# Mutating an antibody Fv against a streptococcal DUF3850 protein

The target is a DUF3850 domain-containing protein from Streptococcus: MKKHDLKCHPQYFEAIKNGLKTFECRYNDRGFQVGDQLILREYDSQLGYSGRVLTKTVTYILSDFIGLTDNFVILSLDENSRK

The starting Fv, numbered sequentially along each chain: VH: EVQLQESGPSLVKPSQTLSLTCSVTGDSITELTWSWIRKFPGNKLEYMGYISHEGSTSYHPSLKSRISITRDTSKNQYYLQLNSVTTEDTATYYCASLLLGVWGAGTTVTVSS VL: DIVLTQSPATLSVTPGDSVSLSCRASQSVGDKLHWYQQKSHESPRLLIKYATYLDSGIPSRFSGSGSGTDFTLSINSVETEDFGMYFCQQTKTKPLTFGGGTKLEIK

Folding the sequences together gives this model.
Amino acid sequence: MKKHDLKCHPQYFEAIKNGLKTFECRYNDRGFQVGDQLILREYDSQLGYSGRVLTKTVTYILSDFIGLTDNFVILSLDENSRK
Amino acid sequence: EVQLQESGPSLVKPSQTLSLTCSVTGDSITELTWSWIRKFPGNKLEYMGYISHEGSTSYHPSLKSRISITRDTSKNQYYLQLNSVTTEDTATYYCASLLLGVWGAGTTVTVSS
Amino acid sequence: DIVLTQSPATLSVTPGDSVSLSCRASQSVGDKLHWYQQKSHESPRLLIKYATYLDSGIPSRFSGSGSGTDFTLSINSVETEDFGMYFCQQTKTKPLTFGGGTKLEIK
Repeated sequence: MKKHDLKCHPQYFEAIKNGLKTFECRYNDRGFQVGDQLILREYDSQLGYSGRVLTKTVTYILSDFIGLTDNFVILSLDENSRK
Repeated sequence: EVQLQESGPSLVKPSQTLSLTCSVTGDSITELTWSWIRKFPGNKLEYMGYISHEGSTSYHPSLKSRISITRDTSKNQYYLQLNSVTTEDTATYYCASLLLGVWGAGTTVTVSS
Repeated sequence: DIVLTQSPATLSVTPGDSVSLSCRASQSVGDKLHWYQQKSHESPRLLIKYATYLDSGIPSRFSGSGSGTDFTLSINSVETEDFGMYFCQQTKTKPLTFGGGTKLEIK
């Protein structure tokens, strides 16, 4: 199990926090695996970090889908931190 | 809950250095990016600059030659230093985390002889 | 620098009226336009982030719309607590800039 520290744009951060967005689409430069944790840090390129953080576990990975650009994956996230 | 409070002198003489402190509670200053903003008489707001969670800074170009933003992580405080002030620097000064949307109460500084 | 022009400068209304406040950017800021309220003797309060997203705890009578260069803050049925200054701010391009403000006052 690995932990991946990732910048998360505020719009996506809010959607993930509220349970509306249950996935991440990322370039797989990190070697993501099921069971890994994503530490999503709210970040804006002009405003920096807010300090808000969401921790999510990768529950499924879509990597061989014809509609994905090469080396991009879709990571399903658990919803245990919302409530 | 994150809270910020500005402190410092209310009166500074022209050509002197304005020094303000922002005291942060409810989170460590090493986790966020922290800004200074000022509001001039007449309700004009100016973004002055920030210090990042890593300690790097960014300043408004018009202030770059005379502004310094620093921090003391052991005191959970960050600071504004503005050199060579003039009466045009008279304003209410705010510390803030803009992305989080949390501002201090503001402190009014008058630059006058 | 990106200039944000707010209009009108002053808006006089009766509680219960619905109003719209305009913010126009001198060049596109995409969706990186935010709205603040500032009442007398208070610090700015974030209302709307990223043009349309209501900040936590802000009443639903507030809403934001627009993208690019033309943005609107709407207040449906103004309440007495809503009077004060309203500022837009862009965070697309440094230096970050604020609009000149609209004063919402009781008629």

The target site spans helical Pro10, Gln11 and Glu14; strand residues Arg41 to Asp44 and Leu47 to Tyr49; and loop residues His9, Gln46 and Ser50 to Arg52. Binder residues are marked VH or VL; unmarked residues are the target's.

Every structure and binding effect here is a computed estimate, presumably reasonable but never measured. Each design is compared with the baseline, the best so far. Initially that is the starting Fv, whose placement on the target is uncertain.

## Design 1: VH T33I + VL Y50F

What follows from removing hydroxyls in CDR-H1 and CDR-L2?

Result: The design is predicted to bind worse. Both side chains lose hydrogen-bonding ability, but neither Fv docks reliably, so contacts cannot explain the outcome.

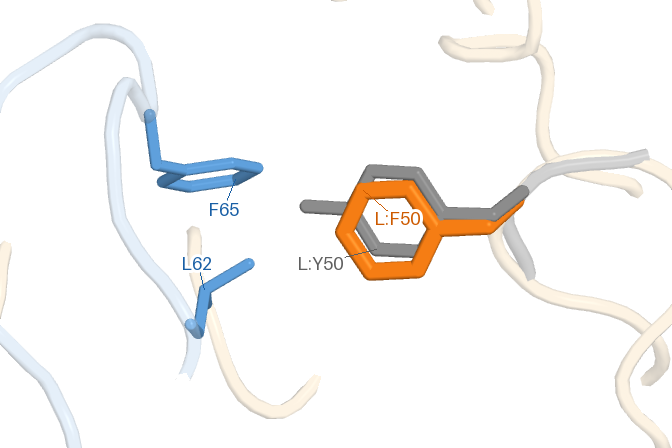
VL Y50F near Leu62 and Phe65, with the old binder laid onto the new pose (old side chain gray, new orange, target blue). Only one of the repeated predictions is pictured each time, with dashes for its possible hydrogen bonds; a bond that most other predictions lack is treated as absent in the text.

## Design 2: VH L32D

How does a negative charge fare in place of this CDR-H1 leucine?

Result: Predicted affinity decreases. The pose remains too uncertain to say why.

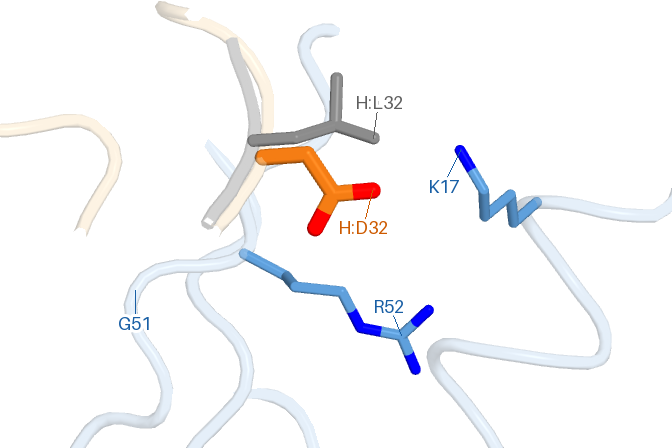
VH L32D near Lys17, Gly51 and Arg52, with the old binder laid onto the new pose.

## Design 3: VH Y50E + VL K49S

What if CDR-H2 gains an acid and the VL framework loses a lysine?

Result: This pair underperforms in silico. The Fv becomes more negative and still has no dependable placement.

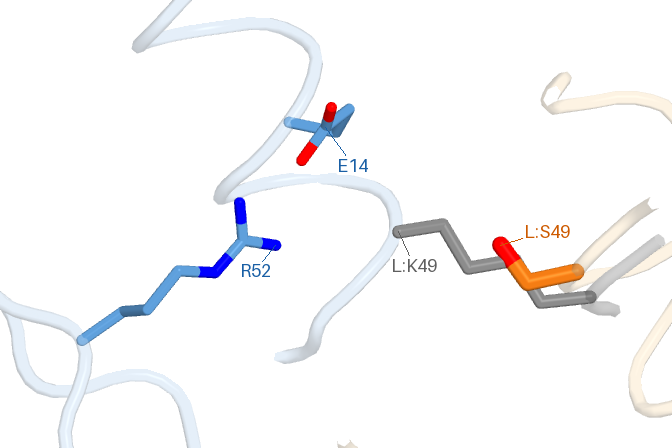
VL K49S beside Glu14 and Arg52.

## Design 4: VH L99V + VH L100I

Do beta-branched side chains suit CDR-H3?

Result: This Fv is a poorer predicted binder. Branching near the backbone might restrict the loop, though no trustworthy pose supports that idea.

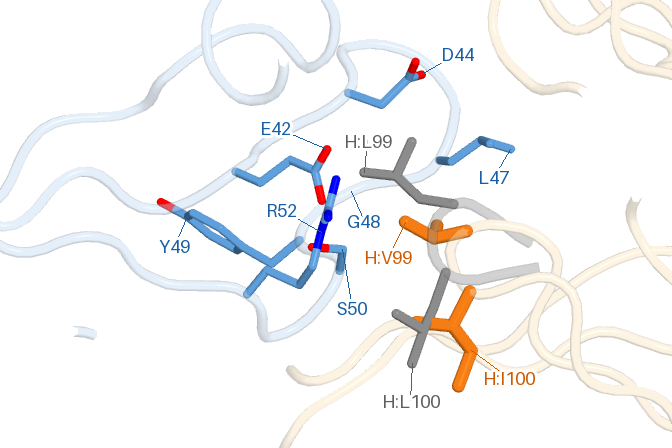
VH L99V + VH L100I near Glu42, Asp44, Leu47 to Ser50 and Arg52.

## Design 5: VH L98I + VH L100F

What about isoleucine and an aromatic ring in that loop?

Result: The design is predicted to bind more weakly. Reshaping these hydrophobic residues leaves the docking unresolved.

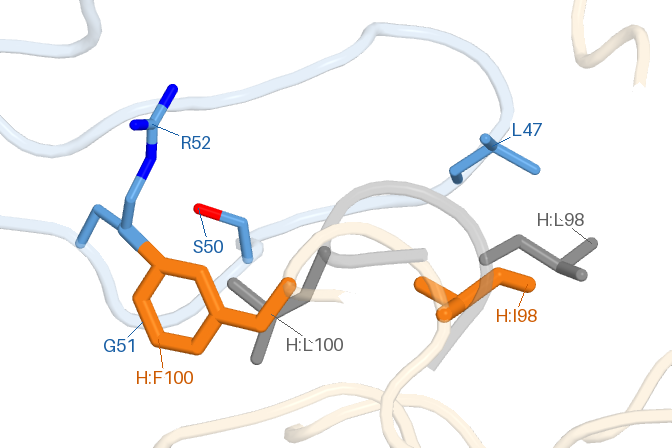
VH L98I + VH L100F near Leu47 and Ser50 to Arg52.

## Design 6: VH L100W

How does tryptophan alone fare in CDR-H3?

Result: Predicted affinity falls. The pose is again unreliable, but extra hydrophobic bulk seems unhelpful here.

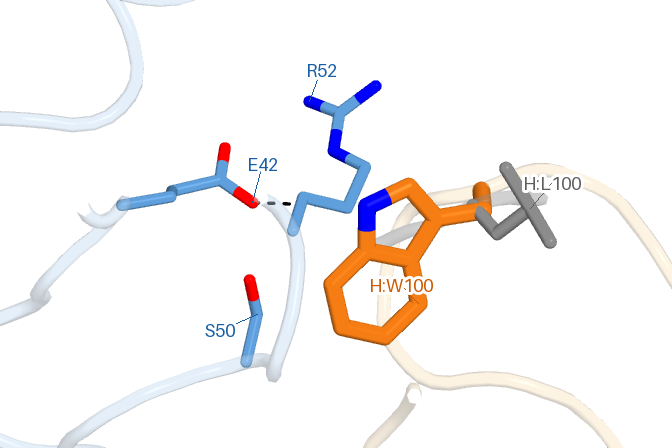
VH L100W near Glu42, Ser50 and Arg52, with the old binder laid onto the new pose.

## Design 7: VH S97D + VL Y53G

What happens when CDR-H3 gains an acid and CDR-L2 loses a ring?

Result: Predicted binding is about the same. With both poses uncertain, this says little about either position, and the starting Fv remains the baseline.

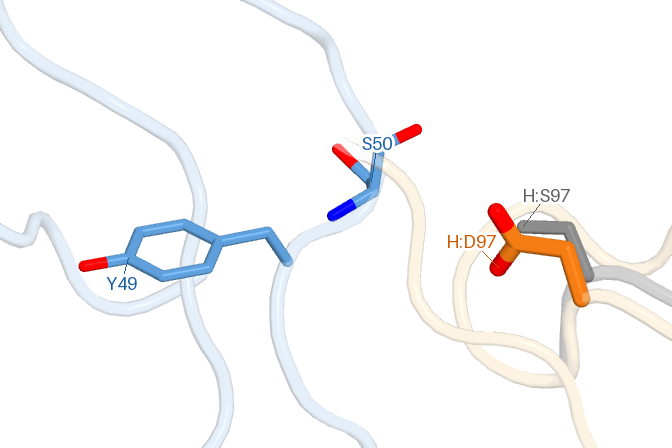
VH S97D beside Tyr49 and Ser50.

## Design 8: VH L100R + VL T91S

What do arginine in CDR-H3 and serine in CDR-L3 do?

Result: The design is predicted to bind better and becomes the baseline. A credible pose emerges: VH Arg100 rests against Ser50 and hydrogen-bonds to its backbone, while VL Ser91 contacts Leu47. Arginine's long, polar-tipped side chain may suit this loop better than the hydrophobic residues tried, but the two mutations share the credit.

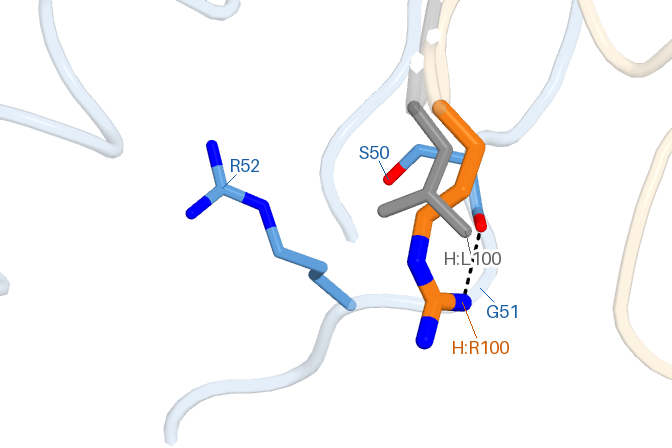
VH L100R beside Ser50, Gly51 and Arg52.

## Design 9: VH S97V + VH R100F

How does a more hydrophobic CDR-H3 compare?

Result: It is predicted to bind worse. VH Ser97 had grazed Tyr49 and VH Arg100 had held Ser50; now the pose is uncertain again. Phenylalanine cannot donate arginine's hydrogen bond, though valine may also contribute.

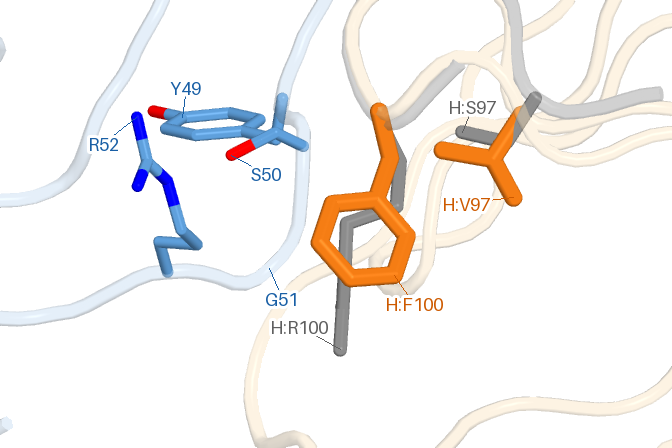
VH S97V + VH R100F near Tyr49 to Arg52.

## Design 10: VL Y53M

What if a flexible methionine replaces this CDR-L2 ring?

Result: Predicted affinity increases, and the mutation joins the baseline. VL Tyr53 lay against Gln11, whereas VL Met53 reaches both Gln11 and Glu14. An aliphatic chain probably fits along this helix more easily.

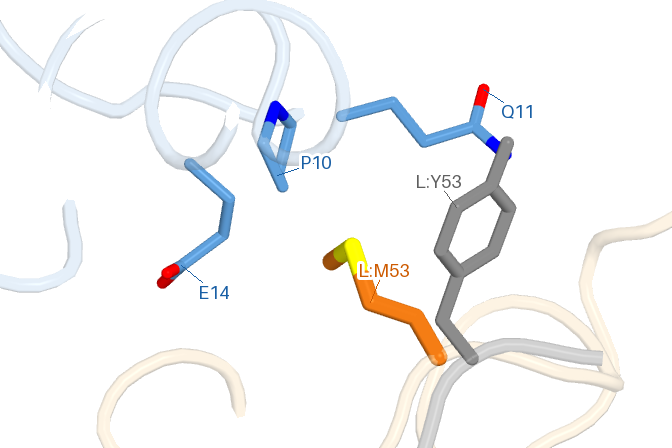
VL Y53M beside Pro10, Gln11 and Glu14.

## Design 11: VH L32A + VL T93E

What comes of trimming CDR-H1 and adding an acid to CDR-L3?

Result: The design is predicted to bind far more tightly, and both mutations are kept. VH Ala32 retains leucine's contact with Ser50 but not Gly51. VL Glu93 brushes Gln46, where threonine had no steady contact, and VL Lys94 gains a hydrogen bond to Gln46.

Meanwhile, hydrogen bonds from VH Thr33 to the Tyr49 backbone and VH Arg100 to the Ser50 backbone disappear, as does VL Tyr50's contact with His9. The Fv may be settling into a better overall fit, but neither mutation is isolated.

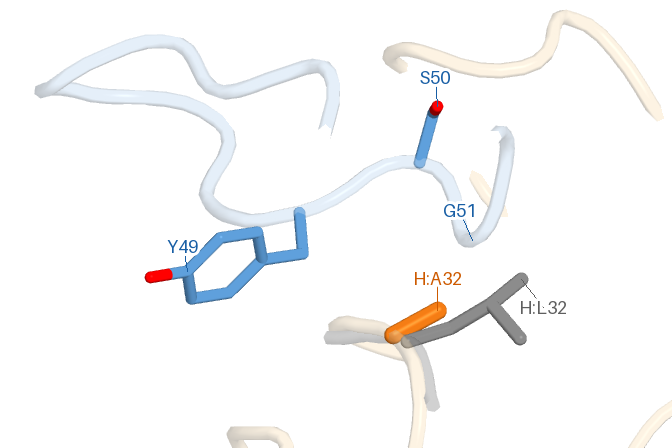
VH L32A beside Tyr49, Ser50 and Gly51.

## Design 12: VH E31S

Does this CDR-H1 acid matter?

Result: Predicted affinity is essentially unchanged, so the baseline stays. VH Glu31 formed a salt bridge with Arg41, while serine only skims Tyr49 and Gly51. The bridge appears dispensable, perhaps because water competes for both charges.

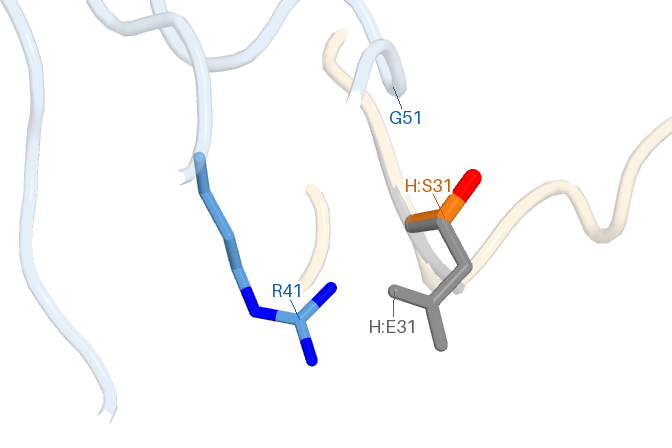
VH E31S near Arg41 and Gly51.

## Design 13: VL M53L

Can leucine stand in for methionine in CDR-L2?

Result: It performs comparably in silico and is not adopted. VL Leu53 keeps the Glu14 contact but loses Gln11, which VL Tyr50 picks up. Either aliphatic residue seems adequate.

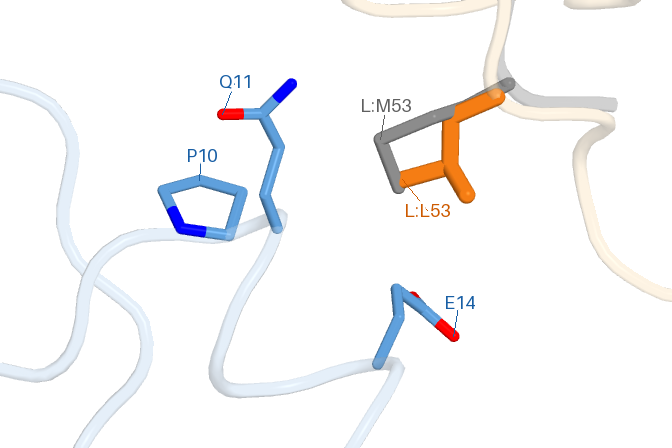
VL M53L beside Pro10, Gln11 and Glu14.

## Design 14: VH E31S + VL V29I

What if the CDR-H1 serine comes with a larger CDR-L1 residue?

Result: Predicted binding stays level, and the baseline holds. The Arg41 salt bridge again gives way to faint contacts, and neither valine nor isoleucine at VL position 29 steadily touches the target.

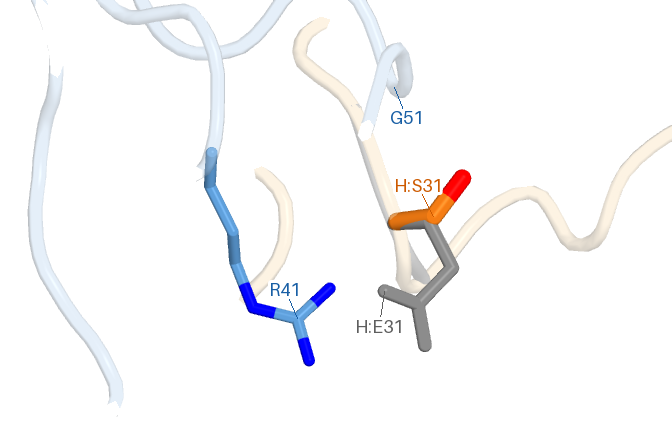
VH E31S near Arg41 and Gly51.

## Design 15: VH D27E + VL S91D

How do a longer CDR-H1 acid and a new CDR-L3 acid fare?

Result: The design is a poorer predicted binder. VH Glu27 adds only a glancing Ser50 contact to aspartate's brush with Gly51. VL Asp91 gives up serine's contact with Leu47 and sits near Asp44, making repulsion a plausible cause.

VH Leu99 also loses Glu42 and Tyr43, and VL Lys94 loses its Gln46 bond. Gains elsewhere do not compensate: VH Thr33 and VH Arg100 bond to the Leu47 and Ser50 backbones, respectively, and VL Lys49 presses against Glu14.

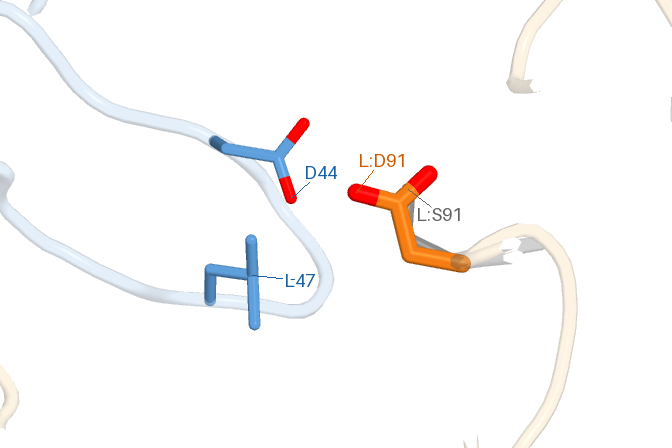
VL S91D beside Asp44 and Leu47.

## Design 16: VH A32L + VH R100L

What happens when both starting leucines return?

Result: Predicted affinity decreases sharply. VH Leu32 adds Gly51 to its Ser50 contact, VH Leu100 meets Ser50 and Arg52 as arginine did, and VH Thr33 regains its bond to the Tyr49 backbone. These contacts do not explain the drop. Bulk at VH position 32, lost polarity at VH position 100, or both may be responsible.

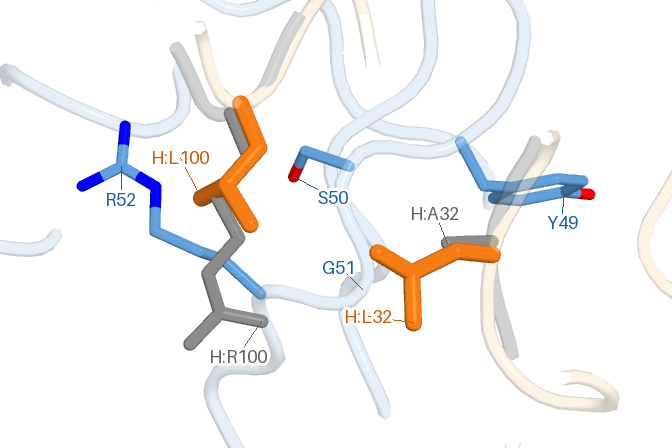
VH A32L + VH R100L near Tyr49 to Arg52.

## Design 17: VH H53S + VL K32E

What about a smaller CDR-H2 residue and a charge reversal in CDR-L1?

Result: Predicted binding barely changes, so neither mutation is kept. VH Ser53 only grazes Tyr49, which histidine leaned on. VL Lys32 lightly touched His9 and Asp44; glutamate puts a like charge near Asp44, while VL Tyr50 gains contact with His9. The changes may be minor or may offset one another.

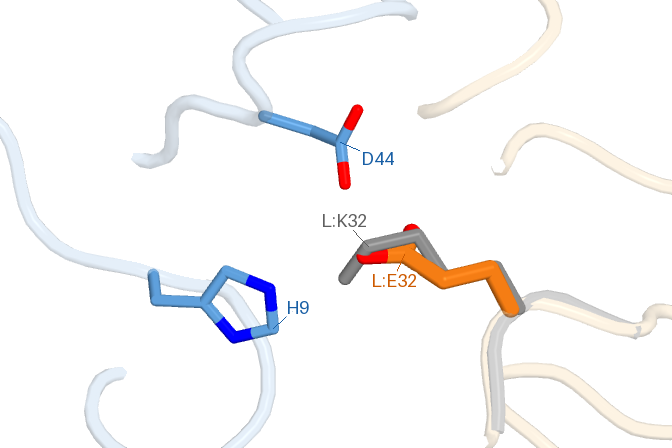
VL K32E near His9 and Asp44.

## What the target wants from a binder

The best overall is Design 11, carrying VH L32A + VH L100R + VL Y53M + VL T91S + VL T93E: VH: EVQLQESGPSLVKPSQTLSLTCSVTGDSITEATWSWIRKFPGNKLEYMGYISHEGSTSYHPSLKSRISITRDTSKNQYYLQLNSVTTEDTATYYCASLLRGVWGAGTTVTVSS VL: DIVLTQSPATLSVTPGDSVSLSCRASQSVGDKLHWYQQKSHESPRLLIKYATMLDSGIPSRFSGSGSGTDFTLSINSVETEDFGMYFCQQSKEKPLTFGGGTKLEIK

It is predicted to bind far better than the starting Fv, although its modelled interface is only moderately certain.

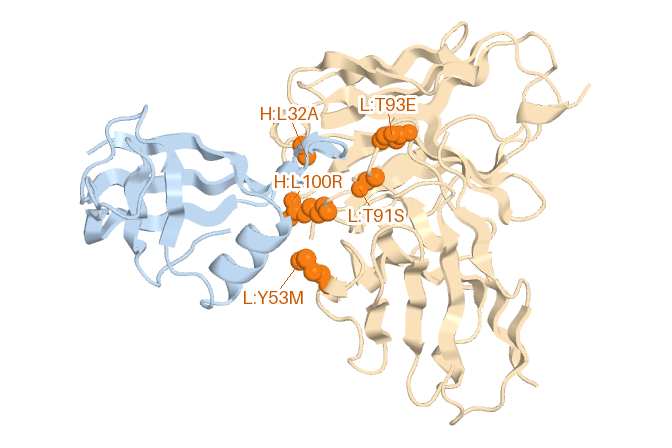
The final complex, with the target pale blue, the binder pale orange and side chains that differ from the start as orange spheres.

The predictions favor a hydrophobic center. VH Leu99 contacts Pro10, Glu42, Tyr43, Asp44, Leu47 and Ser50, while VH Thr33, VH Leu98 and a small, neutral VL Ser91 gather around Leu47. Beside Ser50, they favor a small residue at VH position 32 together with arginine at VH position 100. Against the helix, methionine or leucine suits VL position 53.

Polar contacts complete the modelled interface: VL Tyr50 with Asp44, VL Lys94 with Gln46, the VH Thr33 backbone with that of Tyr49, and VL Lys49 with Glu14, despite nearby Arg52. None was tested alone, and the VH Glu31 salt bridge with Arg41 appears optional.

The predictions argue against hydrophobic residues at VH position 100, especially leucine alongside VH Leu32, and probably against an acid at VL position 91, although an acid near Asp44 was tolerated in the design carrying VL Glu32.